# A minibinder against a Knr4/Smi1-like protein

The starting design is a helical minibinder of 74 residues, set against a Knr4/Smi1-like domain-containing protein from Gammaproteobacteria. All structures and binding outcomes described here are computed predictions, and none comes from an experiment.

Target sequence: MNIAELNINVGGRPSVGFSGDESSVHALEARLGRRLPASYLQFIRSANGGHPEAGSFFLDASSDASVGVDWFYSLGGAAADSLEKALDDWAQVLGPFMLPLGRDGGGSQFYISLDSPSGSVWYYSHEGSERIQLADSFDEFLQQLQVHPDFI

Starting binder sequence: QLLLGRFDDIEEFKRFLHENFRDLVREARAEGRLRGRIPIAEMWAYYRAFRRENPDADPTAEEFLEYVVRERNR

Predicted starting complex, target first:
Amino acid sequence: MNIAELNINVGGRPSVGFSGDESSVHALEARLGRRLPASYLQFIRSANGGHPEAGSFFLDASSDASVGVDWFYSLGGAAADSLEKALDDWAQVLGPFMLPLGRDGGGSQFYISLDSPSGSVWYYSHEGSERIQLADSFDEFLQQLQVHPDFI
Amino acid sequence: QLLLGRFDDIEEFKRFLHENFRDLVREARAEGRLRGRIPIAEMWAYYRAFRRENPDADPTAEEFLEYVVRERNR
């Protein structure tokens, strides 16, 4: 799905894009030691965090197994919604060059590997300490997100 | 405002949730009162329990949402 089709919301209203200057982006890149993917920058400039109604990702074609984004982190966001705080909290667990992306309803993490050539997207299940590659790039990840008809 | 309605069939209930209840759930999530996506089968179980407690009532959708919020935060 494209960004508009994800229906990303904050406080019951459509999420607003990141309006800060490039210094905020550069500060984040300095912390990570890698450049952010262009597709991710485009994403936050269109919708800077929030709850996607189309946030389900199916783990394979033959399965009803899926994970769901409950909240995308926001650059410059407040408290638990902050990308910067998520990086503080999760950097040791996720390892170097990993960009926190969001969380599911149980607190498991979605993240982008900036150490991969295409910026692969991963899921960390903190209960099982398991890491699963979801997509080869952030664009591919977003394209596969959907509304799951058996969830609300 | 909006009445919850009576559903004998999970498929009618599922349509109601997607067509009429999604905005209430969205607001609750945005406010931090709900977390994660909720299986329709679980919502159906909440509905049936809620109706058993109030068999003759005509509750609103908002009253049912508050029940769901309470149950998921226990």

The binder sits around the end of the target chain, P149 to I152. Its first helix runs along this tail and reaches target N9, G11, H51 and E53. The loop that follows meets the target's strands at S56, S66, G68 and D70. Binder I38 and I40, where the loop leads into helix 2, form backbone hydrogen bonds with the tail.

Each mutant is compared with the parent sequence, meaning the best design so far. Substitutions always refer to the binder.

## The helices around the target's tail

A49E replaces a small helix 2 residue, which has no lasting contact with the target, with an acidic one. Predicted affinity is essentially unchanged. The glutamate finds no partner either, which probably explains the indifference, and A49 stays.

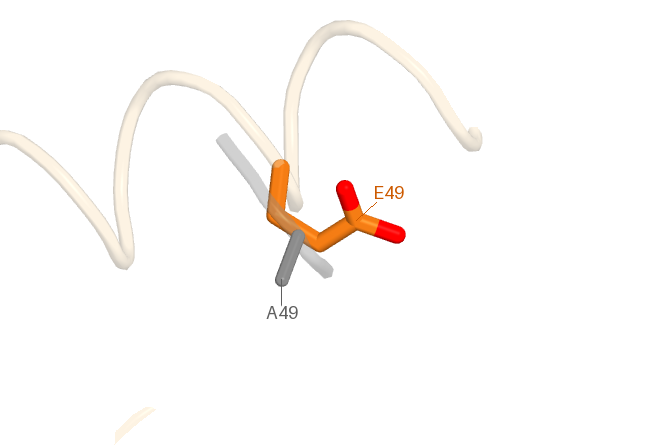
Close-up of A49E, with the old side chain in gray and the new one in orange; target residues, blue in these views, are too distant to appear here. The close-ups each come from a single predicted structure, whose polar contacts are dashed; the text goes by what most predictions agree on, which may be fewer bonds.

H18R alters a helix 1 histidine that rests on target P149 and hydrogen-bonds to its backbone. The predicted effect is neutral. Arginine makes no stable contact in its place, suggesting that the histidine's interactions are dispensable. The substitution is not kept.

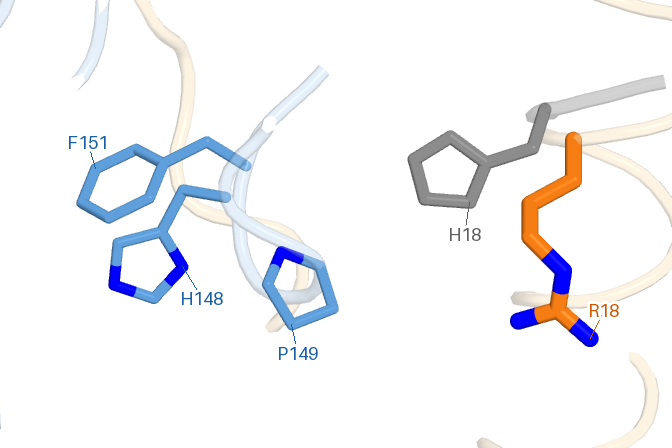
H18R beside target H148, P149 and F151.

Y46E exchanges a helix 2 tyrosine, which does not steadily touch the target, for glutamate. Predicted affinity increases, and this mutant becomes the parent sequence. E46 also stays clear of the target, although binder F21 now lies against target I152. The benefit may be indirect, as the contacts offer no clear cause.

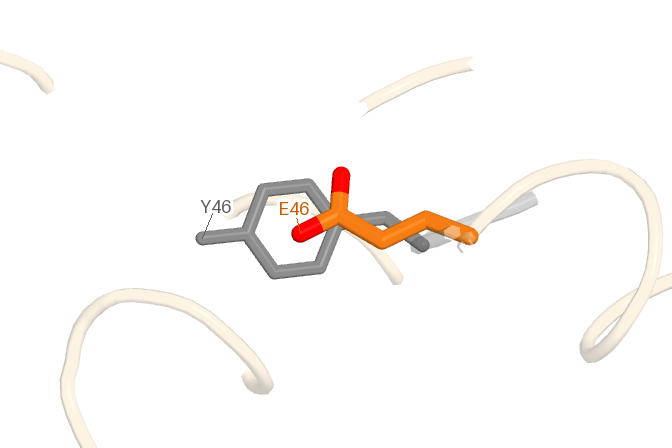
Y46E, with no target residue near enough to show.

## Helix 1 and the loop across the target's strands

R29I and R37L together replace two arginines with hydrophobic residues. In helix 1, R29 leans on target H51 and hydrogen-bonds to the backbone of target I152. In the loop, R37 hydrogen-bonds to target S56 and S66 and lies across target V67, G68 and F151. Predicted affinity decreases sharply, and the mutant cannot be placed reliably on the target. Lost hydrogen bonding is a plausible cause, but the pair does not show how much each substitution contributes.

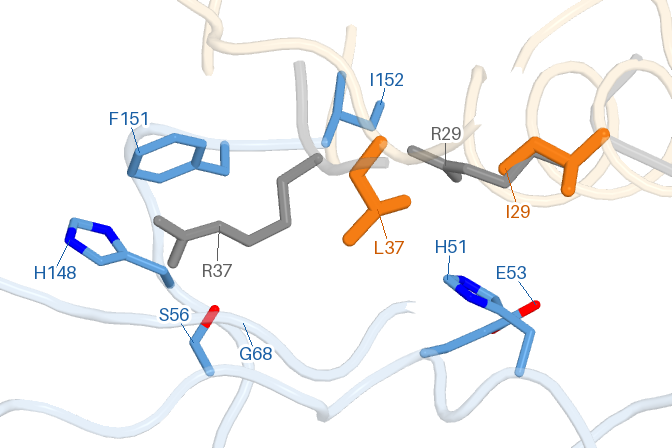
R29I and R37L overlaid on the parent's pose, near target H51, S56, G68, F151 and I152.

R37D alone puts a short, acidic side chain in place of the arginine that reaches target S56 and S66. Predicted affinity is lower. Aspartate keeps only the contact with target F151, while binder R29 leaves target H51 and binder G36 loses its backbone hydrogen bond to target D70. Aspartate probably lacks the reach and the hydrogen-bond donors to hold the loop against the strands. The parent sequence keeps both arginines.

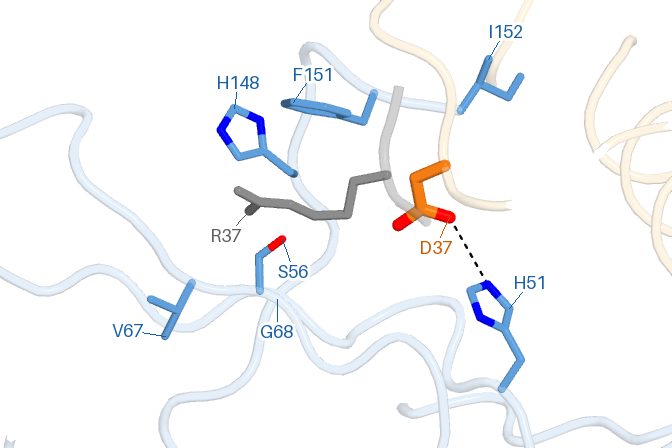
R37D among target H51, S56, V67, G68 and F151.

H18Y and R22L change two residues a turn apart on helix 1. H18 contacts target P149, and in this parent R22 lies against target I152. The predicted effect is positive, and both substitutions are carried forward. Y18 preserves the hydrogen bond to the target P149 backbone, and L22 stays on target I152. Further along, binder R26 gains contact with target G11, binder R29 forms a salt bridge with target D70, and binder A30 shifts to target V10. Leucine seems a natural partner for a nonpolar isoleucine, but neither substitution can be credited alone.

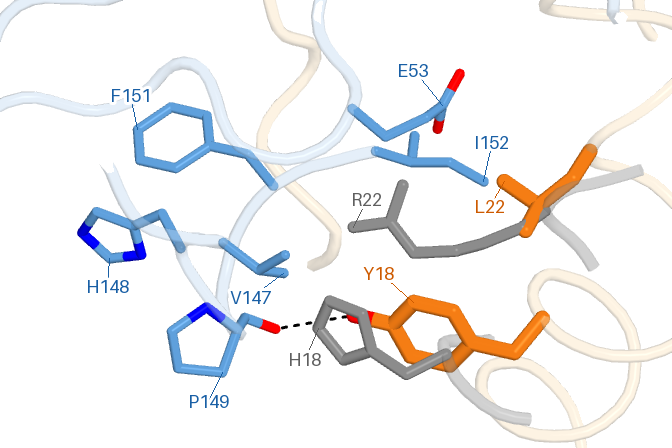
H18Y and R22L with target E53, P149, F151 and I152.

L22H and R26K make the residue on target I152 more polar and swap out an arginine that covers target G11 and G12 and pairs with target E53. Predicted affinity is much lower, with no dependable binding geometry, so neither is retained. Histidine may suit the isoleucine poorly, or lysine may fail to replace arginine's broad, flat end despite sharing its charge.

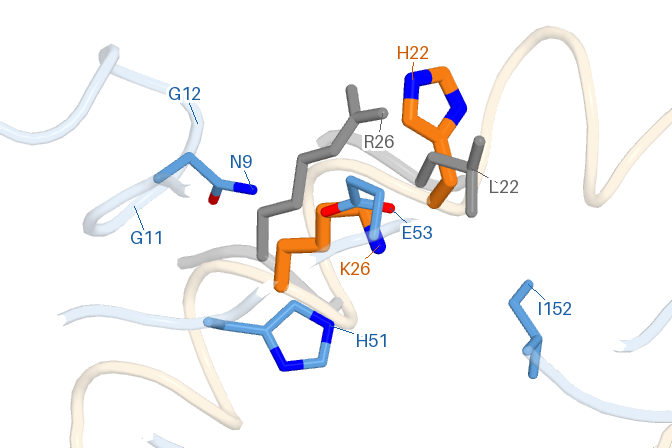
L22H and R26K superimposed on the parent's pose, with target G11, G12, E53 and I152.

P39S turns a loop proline resting on target F151 into serine. Predicted affinity stays about level. Serine still touches target F151, while some nearby packing on the tail is rearranged. The proline ring therefore seems unnecessary, though the parent sequence retains it.

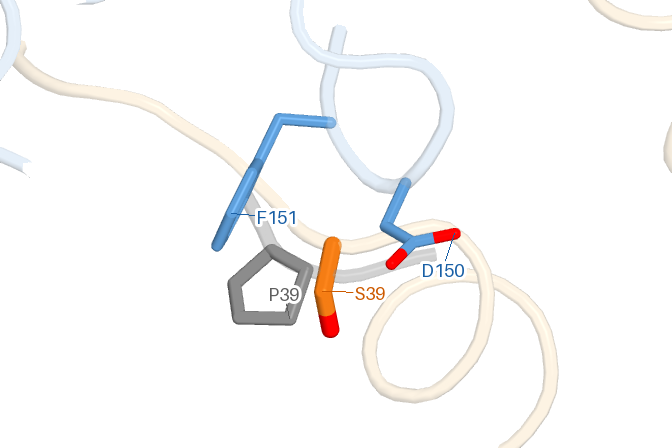
P39S next to target D150 and F151.

K14P and R29I both fall in helix 1. K14 only grazes target P149, whereas R29 engages target H51, D70 and the I152 backbone. The predicted effect is strongly negative, and the binder's position becomes uncertain. Proline can disrupt a helix, and isoleucine cannot make arginine's polar contacts, so either could be responsible. Both are discarded.

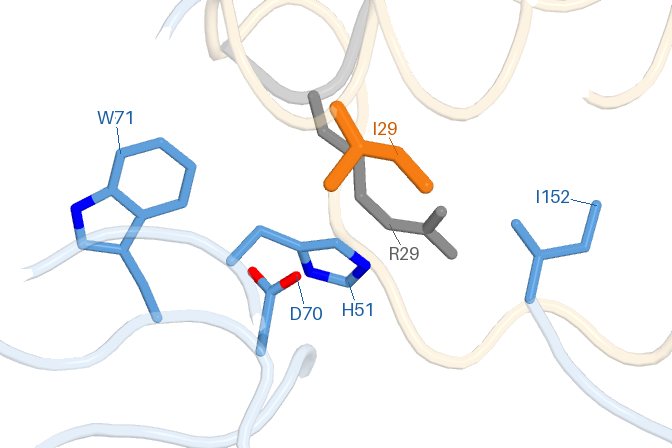
R29I with target H51, D70, W71 and I152.

## The side chains on either side of the tail

R37A trims to a methyl group the loop arginine that bonds to target S56 and S66 and covers target G68 and F151. Predicted affinity decreases greatly, and no well-defined complex emerges. This single substitution suggests that the loop depends on a side chain long enough to anchor it to the target. R37 stays.

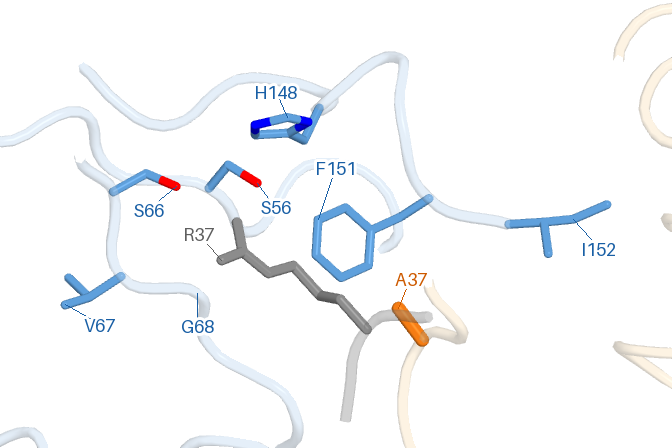
R37A facing target S56, S66, G68 and F151.

I40K introduces a charge at the start of helix 2, where isoleucine nestles against target D150 and F151 and shares a backbone hydrogen bond with the former. Predicted affinity is far lower, and the mutant, which has no reliable placement, is dropped. A lysine near an aspartate might look attractive, but this site appears to need nonpolar packing, perhaps to keep the two backbones aligned.

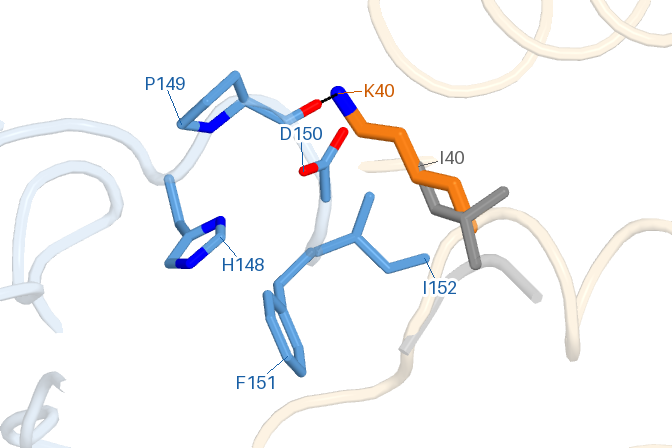
I40K against target D150, F151 and I152.

R29M substitutes a long, uncharged side chain for the arginine that contacts target H51, D70 and I152. The predicted effect is large and negative, leaving the arrangement of the complex unresolved. Methionine offers much of arginine's length but neither its charge nor its hydrogen-bond donors, so length alone seems insufficient. R29 is retained.

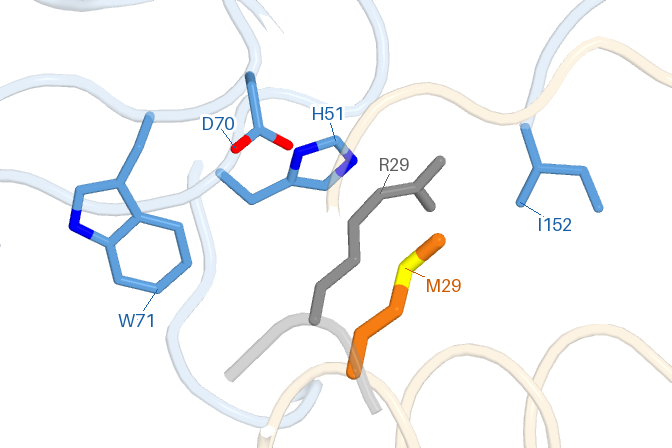
R29M near target H51, D70, W71 and I152.

L17Q and R37K combine a polar replacement for a helix 1 leucine touching target I152 with a conservative replacement for the arginine at target S56 and S66. Predicted affinity decreases steeply, and the pair is set aside. With no trustworthy structure to inspect, the cause could be lost nonpolar contact with the tail, altered hydrogen bonding at the loop, or both.

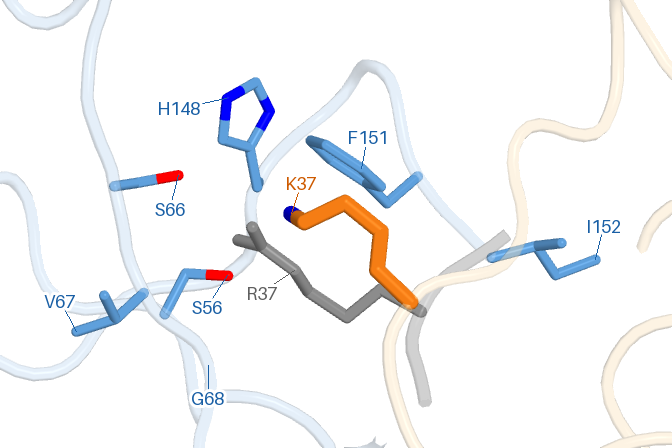
R37K laid over the parent's pose, with target S56, S66, G68 and F151.

## The far end of helix 1

E27D shortens by one methylene group a glutamate that only brushes target G11. Predicted affinity is much lower, so E27 stays. Aspartate has no persistent target contact. Binder R26 loses target G11, binder R29 loses its salt bridge to target D70, and binder A30 moves from target V10 back to G11. Aspartate favors helices less than glutamate does, so it may disturb the segment that positions these residues.

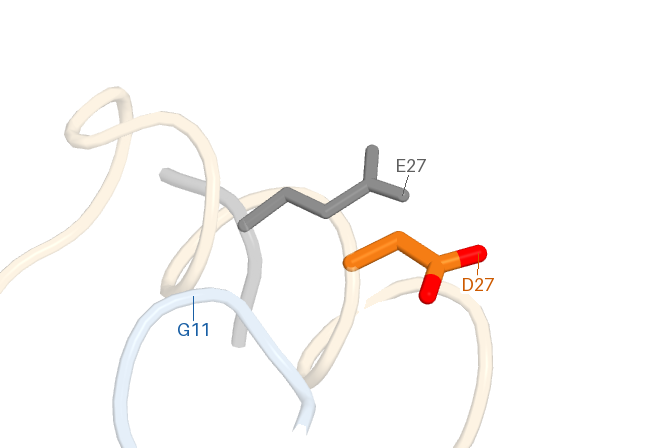
E27D beside target G11.

R29A and R35Q remove the arginine at target H51, D70 and I152, along with a loop arginine lying against target G105. The predicted effect is strongly negative, and the mutant finds no convincing fit and is not kept. Given the result for R29M, losing R29 could be enough, while the contribution of R35Q remains unknown.

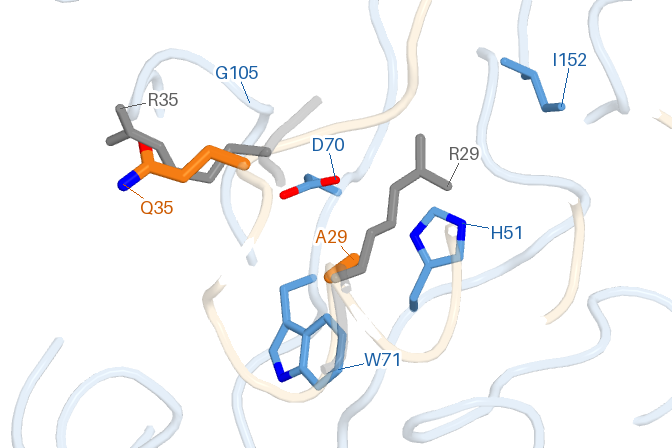
R29A and R35Q placed on the parent's pose, with target H51, D70, G105 and I152.

R26I and R29A replace arginines on neighboring helical turns. R26 contacts target G11, G12 and E53, and R29 contacts target H51, D70 and I152. Predicted affinity decreases by a wide margin, and the binding mode is no longer clear. Neither new side chain can pair with the target's acidic groups, a likely reason for the loss, although R26I is not assessed separately. The parent sequence stands.

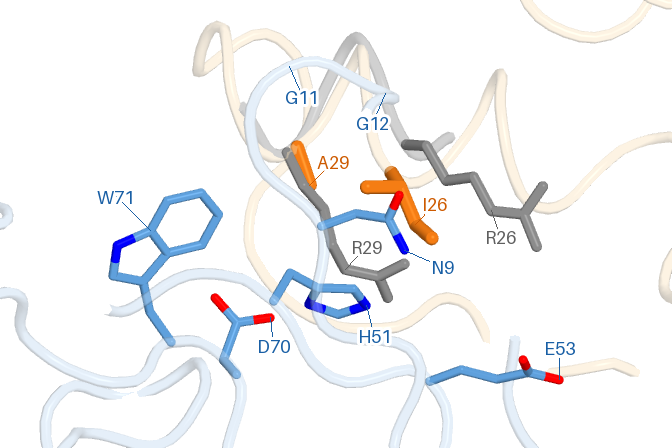
R26I and R29A with target G11, G12, H51, E53 and D70.

## Helix 3 and the region around target H51

E62Q removes a negative charge from helix 3, at a position with no sustained target contact. Predicted affinity is higher, and the substitution joins the parent sequence. Q62 does not engage the target either, but binder R37 gains contact with target V67, and binder I40 with target I152. Less negative charge might help against an acidic target. However, Y46E adds such a charge and is also favored, so the reason remains open.

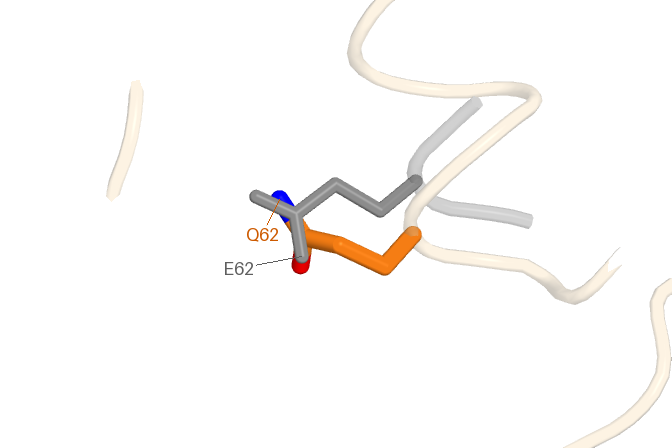
E62Q, with no target residue within drawing distance.

R29Q puts a neutral amide in place of the arginine, which in this parent rests on target H51 and bonds to the target I152 backbone. Predicted affinity is far lower, and R29 remains. Glutamine keeps both interactions and adds a hydrogen bond to target H51, while binder R26 moves off target G11 and G12 toward I152. Preserving these contacts is evidently not enough, which suggests that arginine's charge or reach matters.

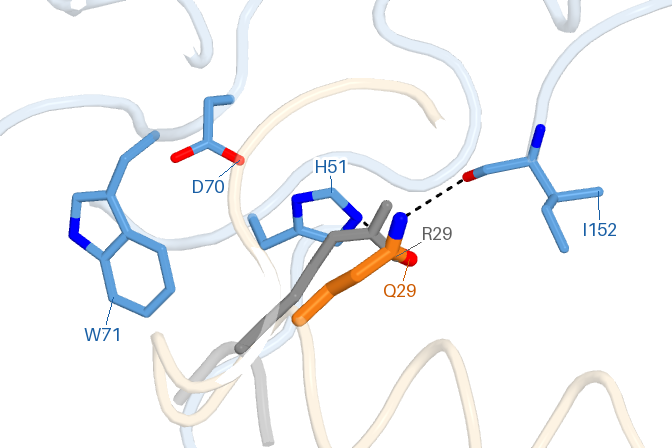
R29Q alongside target H51, D70, W71 and I152.

R37K, now on its own, replaces the arginine that bonds to target S56 and S66 and spans target V67, G68 and F151. Predicted affinity is about the same, and the parent sequence is unchanged. Lysine stays on target F151 but finds other partners, touching target G55 and hydrogen-bonding to target H51 and the backbone of target P52 and E53. A long, positive side chain can apparently anchor the loop in more than one way. This points to L17Q as the likelier problem in the earlier pair, although that mutant also lacks E62Q.

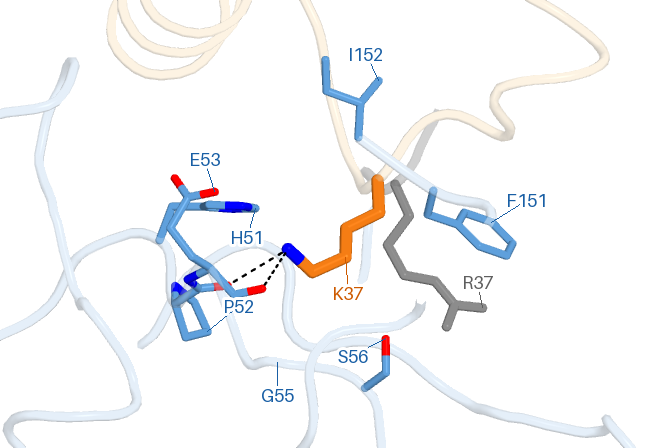
R37K with target H51, P52, E53, G55 and F151.

## What the target wants from a binder

The best design carries H18Y, R22L, Y46E and E62Q. Its predicted affinity is much higher than that of the starting design, and its interface is modelled with confidence.

Final binder sequence: QLLLGRFDDIEEFKRFLYENFLDLVREARAEGRLRGRIPIAEMWAEYRAFRRENPDADPTAQEFLEYVVRERNR

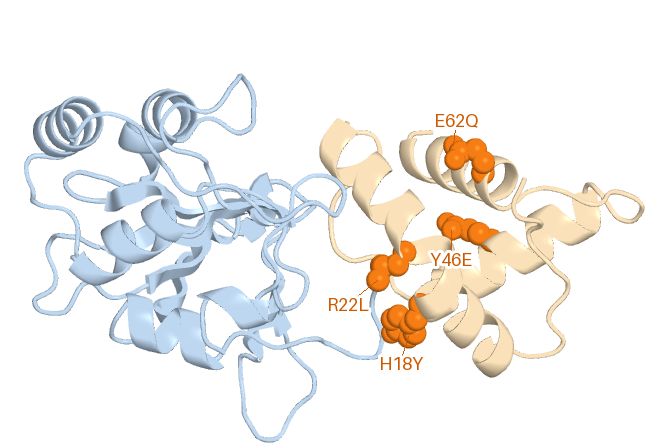
The whole final complex, with the target in pale blue, the binder in pale orange and the side chains changed by H18Y, R22L, Y46E and E62Q as orange spheres.

The predictions favor a binder that holds the target's tail with nonpolar side chains and backbone hydrogen bonds, and anchors itself nearby with long, positive side chains. Binder position 29 calls for arginine beside target H51 and I152, since neither methionine nor glutamine replaces it. Position 37 accepts arginine or lysine, but not alanine or aspartate. Position 40 favors isoleucine over lysine against target D150, F151 and I152.

The predictions also support leucines at binder positions 17 and 22 near target I152, tyrosine at 18 by target P149, and arginine at 26 opposite target E53, although this evidence comes from paired substitutions. Binder position 39 tolerates serine, and position 49 tolerates glutamate.

The changes to avoid, by these predictions, are removing the positive charge at binder position 29 or 37, placing lysine at 40, and shortening E27 to aspartate. Positions outside the interface also deserve attention, because binder E46 and Q62 each raise predicted affinity without a steady contact of their own.